# Mutating a minibinder against adenosylcobinamide kinase

The target is adenosylcobinamide kinase from Paenibacillus.

Target sequence: MKVLVTGGARSGKSTFAEQLAMRLSDQGIYIATSRIWDTEMEQRVEIHRRQRSESGFSWETVEEPLALAERLTELKRRPDIRSGRAPAVLVDCLTLWLTNHLLEEEKEEEKEQPAQSEERAEAEEAEEANSQAAGLRGSLESAMNDLEEAAADFPSPIIFVTNEVGSGIVPAYPLGRRFRDEAGRMNQRMAQLCERKFWVVSGVPVDLNKVSFAWEDL

Starting minibinder sequence: MARNYSPATKRYIFRALFILFIIDFSDEDFDEDEFKEAIKDYLHKRFGFTREEVEEFLEEEAQ

Folding the sequences together gives this model.
Amino acid sequence: MKVLVTGGARSGKSTFAEQLAMRLSDQGIYIATSRIWDTEMEQRVEIHRRQRSESGFSWETVEEPLALAERLTELKRRPDIRSGRAPAVLVDCLTLWLTNHLLEEEKEEEKEQPAQSEERAEAEEAEEANSQAAGLRGSLESAMNDLEEAAADFPSPIIFVTNEVGSGIVPAYPLGRRFRDEAGRMNQRMAQLCERKFWVVSGVPVDLNKVSFAWEDL
Amino acid sequence: MARNYSPATKRYIFRALFILFIIDFSDEDFDEDEFKEAIKDYLHKRFGFTREEVEEFLEEEAQ
């Protein structure tokens, strides 16, 4: 079962997604897509805040900022993922995954500018350890296609967390507009892929399958 | 500044946080000055950037 969970910043969407994973399985695999510079500082504060509750639920953490499709393909090969007691997989989040790809794509475009080769080399070296683990792709479209293929037949429960974007006034910055547009396209593609869709607003999950329009009802 | 980042690393950190702040400010009440001040303050406090450095990065993104 593939699930999409969307919502705004501070909506409670990640809390809901975690609770859903705990309802779908006895174990979880948490895939973190955030880069180390900001989320790592927050995670270090929470690194020992593991679930020790009486529920016995445990999380395996996997860090994958870029090569999400390759990581899902590797997980498919695990005997536990294909078992009748497969762990639920929680991808947190597609928004940061998209951000990572947009930034990688712009670094590749800058390689064609000789006047900045020194700065590109340093940035490339600083990010290369993370990028090589993630598996470099040429374009965002290729990364989206690969993700959809890897997720389509995923044998265990999988939950994707994303952000709802593009409903407000957008700044006049080209990068911001590109992010909004690509996030909107990604969210539509993932909503088509996922059987269940939830919109979390102010901590309240709305089941979109129960309220959405179907052309068959027209 | 607690850490010395290369110019390329500073630019990468700025651009990643810039997108995160776009997400946080993507509502009907967007105020560009408030957005700029929030990101300048955050990068100054957490990463030791000068406010002038962040203003230069913001100007680059507006092109």
């Amino acid at each position: 079962m593939k699930v999409l969970v969307t919502g705004g910043a501070r909506s409670g969407k990640s809390t809901f997604a975690e609770q859903l994973a705990m309802r779908l399985s006895d174990q979880g695999i948490y895939i973190a897509t955030s880069r180390i510079w900001d989320t790592e500082m927050e995670q270090r504060v929470e690194i020992h805040r593991r679930q020790r509750s009486e529920s016995g639920f445990s999380w395996e953490t996997v860090e994958e900022p870029l090569a999400l499709a390759e990581r899902l393909t590797e997980l498919k090969r695990r005997p536990d993922i294909r078992s009748g007691r497969a762990p639920a997989v929680l991808v947190d989040c597609l928004t940061l995954w998209l951000t990572n790809h947009l930034l990688e794509e712009e670094k590749e475009e800058e390689k064609e500018q000789p006047a900045q080769s020194e700065e590109r080399a340093e940035a490339e070296e600083a990010e290369e350890a993370n990028s090589q683990a993630a598996g470099l792709r040429g374009s965002l479209e290729s990364a989206m296609n690969d993700l959809e293929e890897a997720a389509a037949d995923f044998p265990s429960p999988i939950i994707f967390v994303t952000n709802e974007v593009g409903s407000g006034i957008v700044p006049a910055y080209p990068l911001g507009r590109r992010f909004r547009d690509e996030a909107g396209r990604m969210n539509q593609r993932m909503a088509q892929l996922c059987e269940r869709k939830f919109w979390v607003v102010s901590g309240v999950p709305v089941d979109l399958n129960k309220v959405s329009f179907a052309w068959e009802d027209l | 500044m607690a850490r010395n980042y290369s110019p390329a690393t500073k630019r990468y950190i700025f651009r990643a946080l810039f997108i995160l702040f776009i997400i946080d400010f993507s509502d009907e009440d967007f105020d560009e000055d408030e957005f700029k001040e929030a990101i300048k303050d955050y990068l100054h406090k957490r990463f030791g950037f000068t406010r002038e450095e962040v203003e230069e990065f913001l100007e680059e993104e507006a092109q």

All structures and changes in binding described here are computational predictions, not experimental observations.

The first variant makes the mutations Y5L and F25H in the starting binder, and it ranks far better. Position 5, in a loop, has no stable contact with the target as either tyrosine or leucine. F25, in helix 1, only grazes target I169, and the more polar histidine finds no lasting partner. Elsewhere, binder R15 gains a salt bridge to target E110, and binder S26 settles against target V165. Target Y173 exchanges its contacts with binder E32 and E61 for one with L58. The benefit may come from this indirect rearrangement, though neither mutation can be credited alone. Both are carried forward in the new running best.

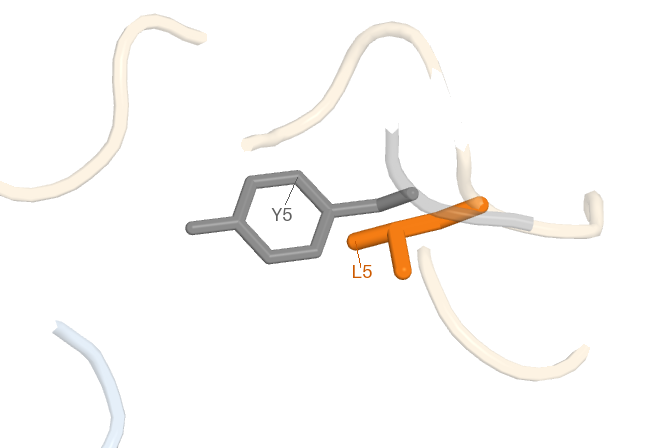
Close-up of Y5L, with the old side chain gray and the new one orange; target residues, blue in these close-ups, are too distant to appear here. These views use one predicted model apiece and draw its polar contacts as dashes; a bond that most other predictions lack is treated as absent in the text.

Adding R46N and F47I, both in helix 2, is predicted to impair binding. Binder R46 lightly touches target D38 and M41, and binder F47 brushes target W37. Their replacements make only faint contact with acidic target residues, asparagine with E40 and isoleucine with D38 and E40. Losing a positive charge beside this acidic patch is a plausible cost, although such weak contacts settle little. The running best stands.

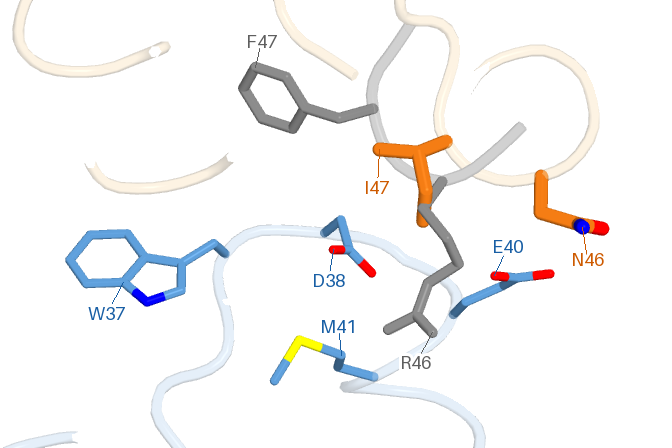
R46N and F47I with target W37, D38, E40 and M41.

With I22K in helix 1 and E61I in helix 3, the design ranks far worse. In the running best, binder I22 rests against target F179, while binder E61 skims target Y173, P174 and L175. The variant cannot be placed reliably on the target, so its contacts are unknown. A likely problem is that lysine brings a charge onto a hydrophobic surface, where it would have to shed water with little compensation, but E61I may contribute too. Neither is kept.

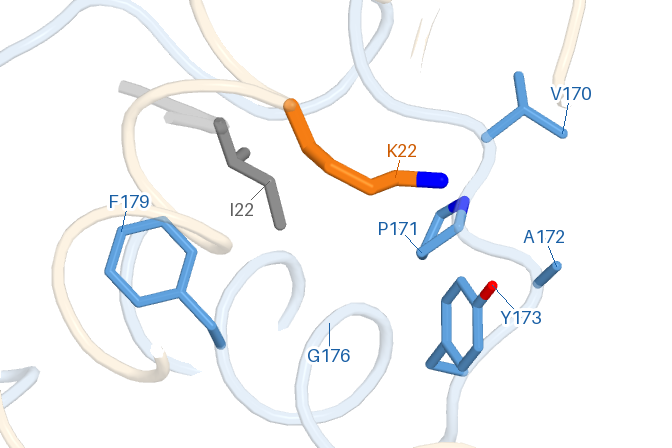
I22K among target residues including P171, Y173 and F179.

The pair A16Q and F35W ranks about level with the running best. In helix 1, binder A16 lies against target W37, whereas the longer glutamine reaches target L103. In helix 2, tryptophan meets target P171 and Y173 just as phenylalanine does, which suggests that either aromatic side chain suits these rings. Some packing shifts elsewhere without a net advantage, and the mutations are dropped.

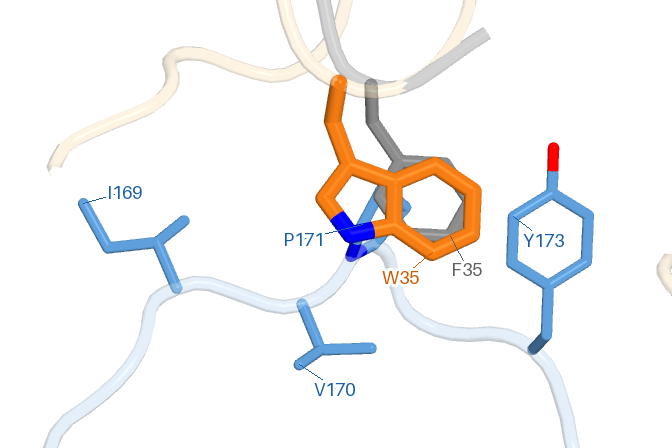
F35W beside target I169, V170, P171 and Y173.

Next come M1L and R15A, which together rank worse. Binder position 1 has no persistent target contact before or after. R15, in helix 1, forms salt bridges with target E106 and E110 and lies along target L175. Alanine has neither the charge nor the reach, and only brushes target L103 and L175. The lost salt bridges probably outweigh the contacts that binder E61 gains with target Y173 and L175. The running best is unchanged.

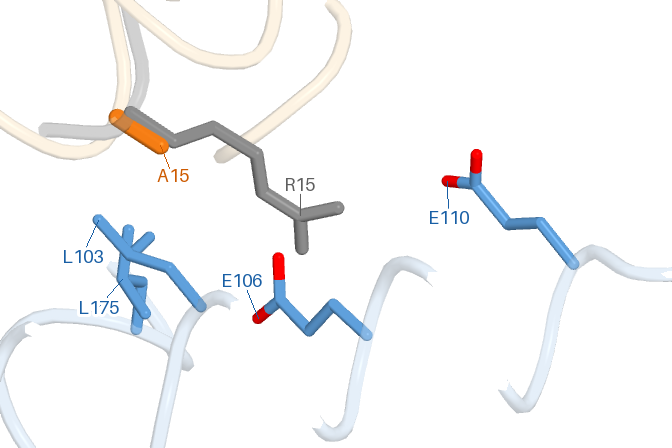
R15A with target L103, E106, E110 and L175.

Combining Y12D and R15N in helix 1 is predicted to impair binding greatly. Binder Y12 hydrogen-bonds to target R35 and E104 and fits against target W37, L103 and K107. No trustworthy arrangement of the complex emerges for the variant. Plausibly, aspartate gives up the ring's packing and adds negative charge near the target's glutamates, just as asparagine removes the positive charge that pairs with them. The variant is discarded.

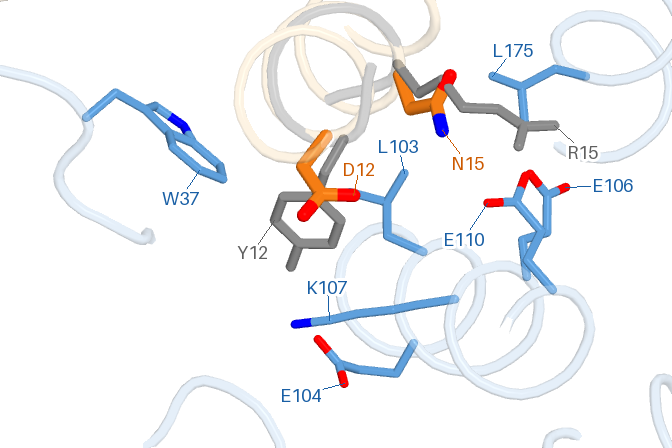
Y12D and R15N laid onto the running best's pose, with target residues including W37, E104, E106 and E110.

A variant carrying R15H and A16V ranks far worse. Histidine contacts target L103 and L175, but it is shorter than arginine and mostly uncharged at neutral pH, and the salt bridges disappear. Valine meets target I36 instead of W37, and binder Y12 also loses its packing against that tryptophan. Valine branches at its beta carbon, right beside the backbone, so an awkward fit may compound the loss of charge. Neither mutation goes forward.

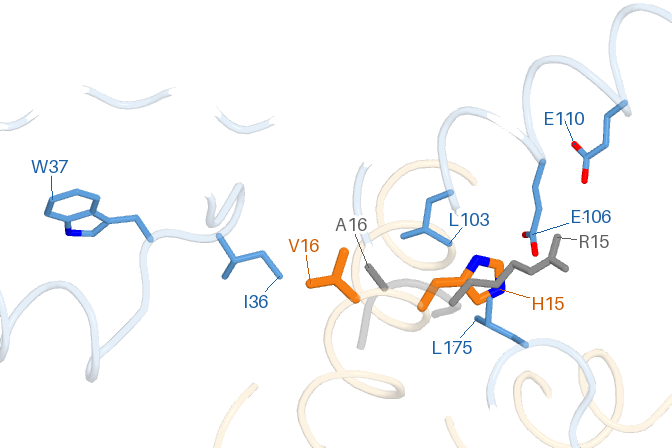
R15H and A16V near target I36, W37, L103, E106, E110 and L175.

E28K and D29F, in the loop between helices 1 and 2, leave predicted binding about the same. The binder's original acidic residues only graze target G168 and I169. Afterward, lysine skims target I169 and phenylalanine leans on target S167. Tolerance of such a large change in charge suggests that these side chains are peripheral to the interface. The running best stays in place.

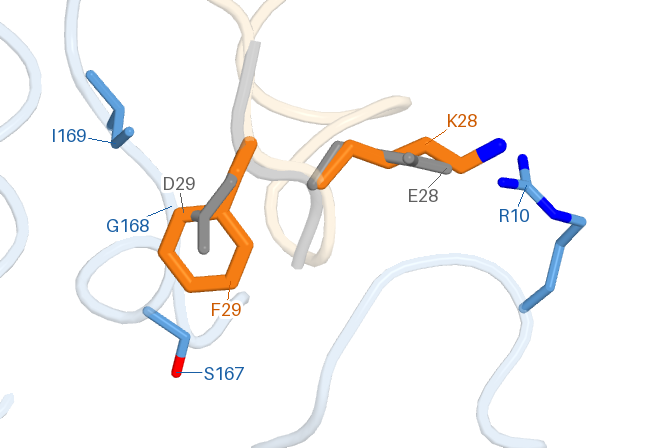
E28K and D29F with target R10, S167, G168 and I169.

When E28V is paired with F35I, the design ranks far worse and is set aside. Binder E28 has only a marginal contact with target G168, whereas binder F35 sits against target P171 and Y173. The variant's position on the target is too uncertain to read new contacts from. Since variants with lysine at 28 or tryptophan at 35 hold their rank, losing the aromatic ring at 35 is the likelier cause, although valine could also disturb the loop.

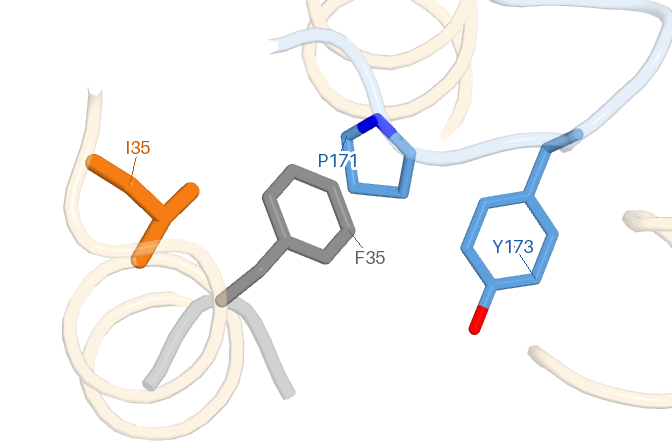
F35I laid onto the running best's pose, beside target P171 and Y173.

Together, R15K and F47V are predicted to improve binding. Lysine preserves the salt bridges to target E106 and E110 and the contact with target L175, while valine sits loosely by target W37 and D38. Elsewhere, binder Y12 gains a hydrogen bond to target W37 and binder D24 gains a salt bridge to target R44, although binder E61 now lies near the like-charged target E106. The smaller side chains may let the binder seat more favorably, but their separate effects are unknown. This variant becomes the running best.

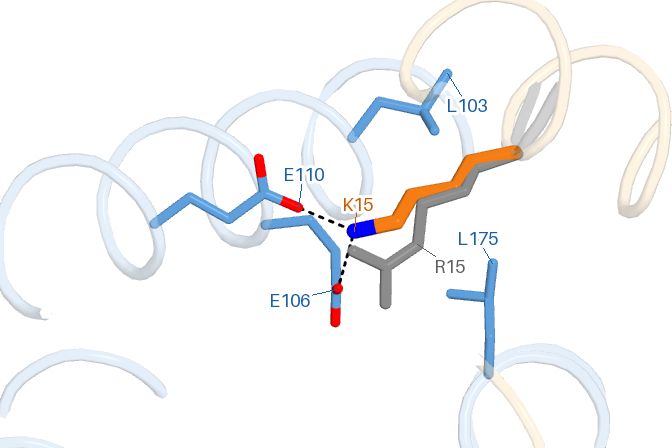
R15K with target L103, E106, E110 and L175.

On this background, F30L and K36E make little difference to the ranking. In the loop, binder F30 rests on target I169, which leucine scarcely reaches. In helix 2, glutamate at 36 turns a glancing contact with target Y173 into a hydrogen bond. A small loss and a small gain may cancel, or both may be unimportant. The pair is not adopted.

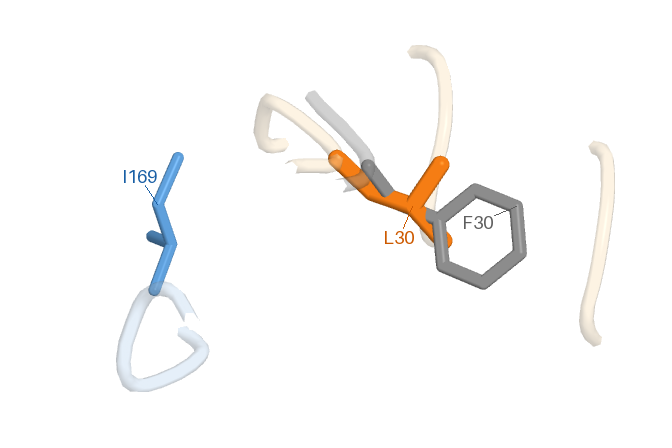
F30L beside target I169.

The loop mutations S26A and F30L rank about the same as the running best. Alanine keeps serine's contact with target V165, suggesting that the hydroxyl is dispensable. Leucine lightly touches target G168, I169 and V170, and the salt bridge from binder D24 to target R44 is lost without evident cost. Neither mutation is retained.

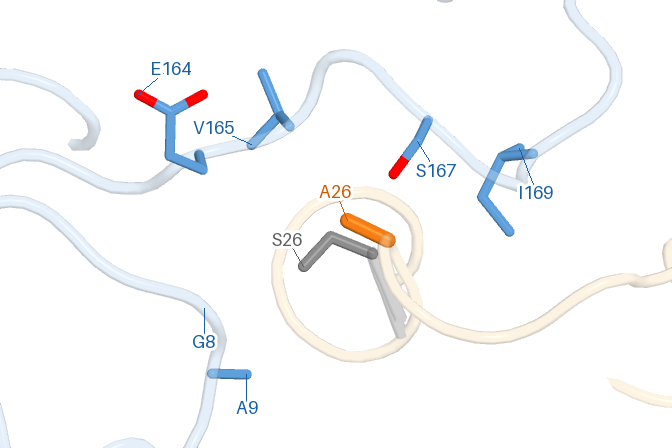
S26A among target residues including E164, V165 and I169.

Introducing A16I with V47Y gives a variant that ranks far worse. Isoleucine contacts target L103 as well as W37, and tyrosine presses more closely on W37 than valine does. However, binder Y12 loses its hydrogen bond to target W37, binder L20 leaves target M41, and binder D24 parts from target R44. Added bulk around the tryptophan may push the rest of helix 1 out of place, so more local packing need not make a better interface. The running best keeps A16 and V47.

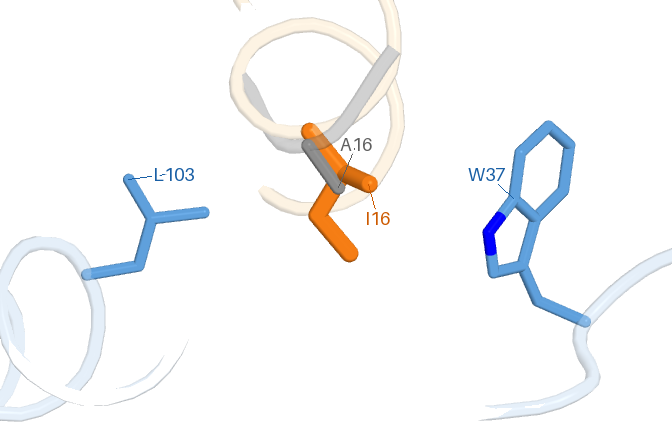
A16I with target W37 and L103.

S26A combined with R46N is predicted to impair binding. In the current running best, binder R46 lies against target D38 and E40 and forms salt bridges with them, despite the nearby positive charge of target R44. Asparagine retains only packing against D38, while alanine at 26 sits loosely near target V165. Because R46N has now appeared in worse variants with different partners, the missing arginine is the stronger suspect. Both mutations are dropped.

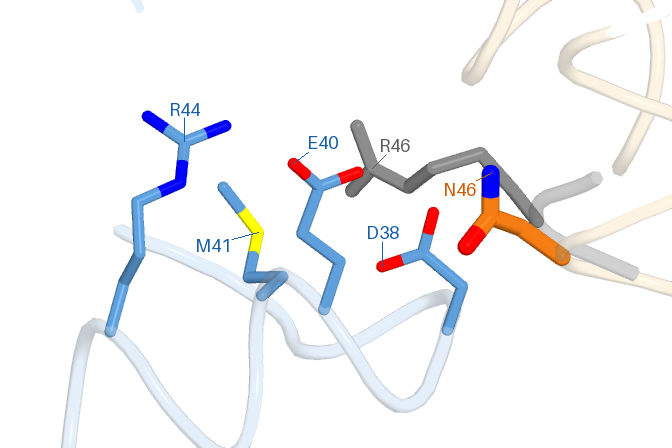
R46N near target D38, E40, M41 and R44.

Predicted binding is essentially unchanged by D24E and S26A. Binder D24, in helix 1, has a salt bridge with target R44 and a backbone hydrogen bond with target R10. The longer glutamate keeps the salt bridge but not the hydrogen bond, and alanine still meets target V165. Either acid seems adequate here, and the running best remains as it is.

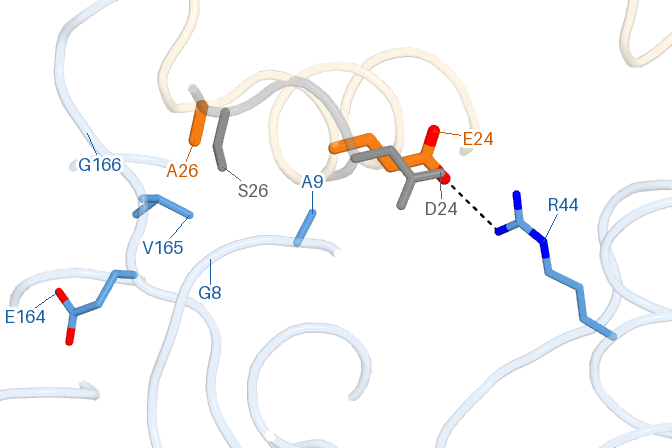
D24E and S26A with target residues including R44, E164 and V165.

A variant with S26A and E61M ranks on a par with the running best. Methionine removes the like-charge pairing with target E106, maintains contact with target L175 and adds contact with target Y173. Alanine stays against target V165. Binder R11 gains a salt bridge to target E110, while binder D24 loses its bridge to target R44. These exchanges may offset one another, and the variant is not carried forward.

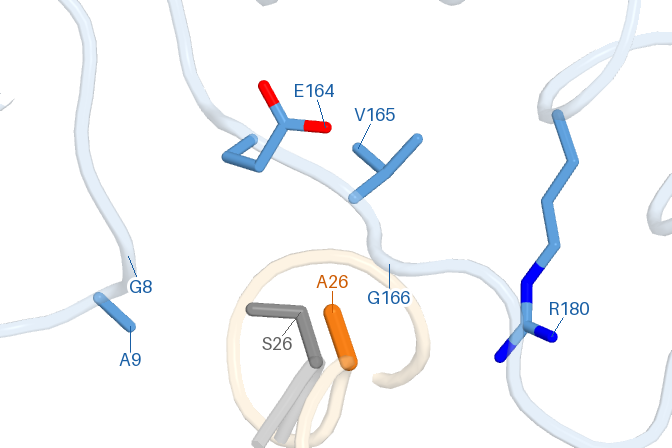
S26A near target residues including E164, V165 and G166.

With Y12M and D24E, the ranking stays about the same. Methionine lacks tyrosine's hydrogen bonds to target R35 and W37 but still lies against target L103 and K107, and glutamate again pairs with target R44. This suggests that nonpolar packing matters more than hydrogen bonding at binder position 12. The running best is retained.

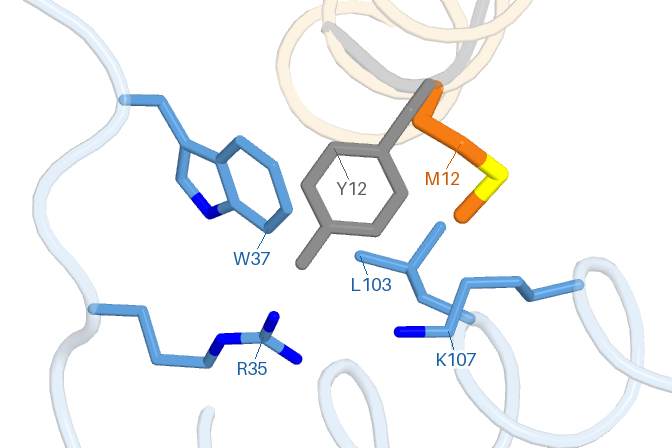
Y12M with target R35, W37, L103 and K107.

The best design overall carries Y5L, R15K, F25H and F47V. It ranks far better than the starting binder, and its interface is predicted with confidence.

Final sequence: MARNLSPATKRYIFKALFILFIIDHSDEDFDEDEFKEAIKDYLHKRVGFTREEVEEFLEEEAQ

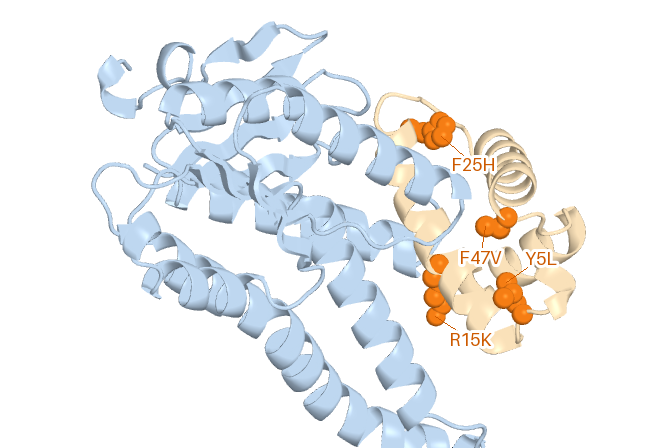
The whole final complex, with the target pale blue, the binder pale orange and the side chains that differ from the start as orange spheres.

The predictions favor a binder whose helix 1 presents a hydrophobic face, with F18, I19, L20, I22 and I23 covering target M41, T95, T99, Y173, L175 and F179. Binder F35, L58 and A62 gather around target Y173. Because mutations come in pairs, preferences at single positions remain inferences. Binder position 35 appears to need an aromatic ring, and position 12 a sizeable, largely nonpolar side chain such as tyrosine or methionine. Positive charge is favored at binder position 15, as lysine or arginine facing target E106 and E110, and at 46, as arginine facing target D38 and E40.

Alanine suits binder position 16 beside target W37, though glutamine is tolerated. L5, H25 and V47 are worth keeping despite having little or no direct contact, while 24 accepts either acid and 26, 29 and 30 allow some variation. The predictions argue against removing the positive charges at binder positions 15 and 46, putting a charge at 22 or an acid at 12, losing the ring at 35, and placing beta-branched residues at 16.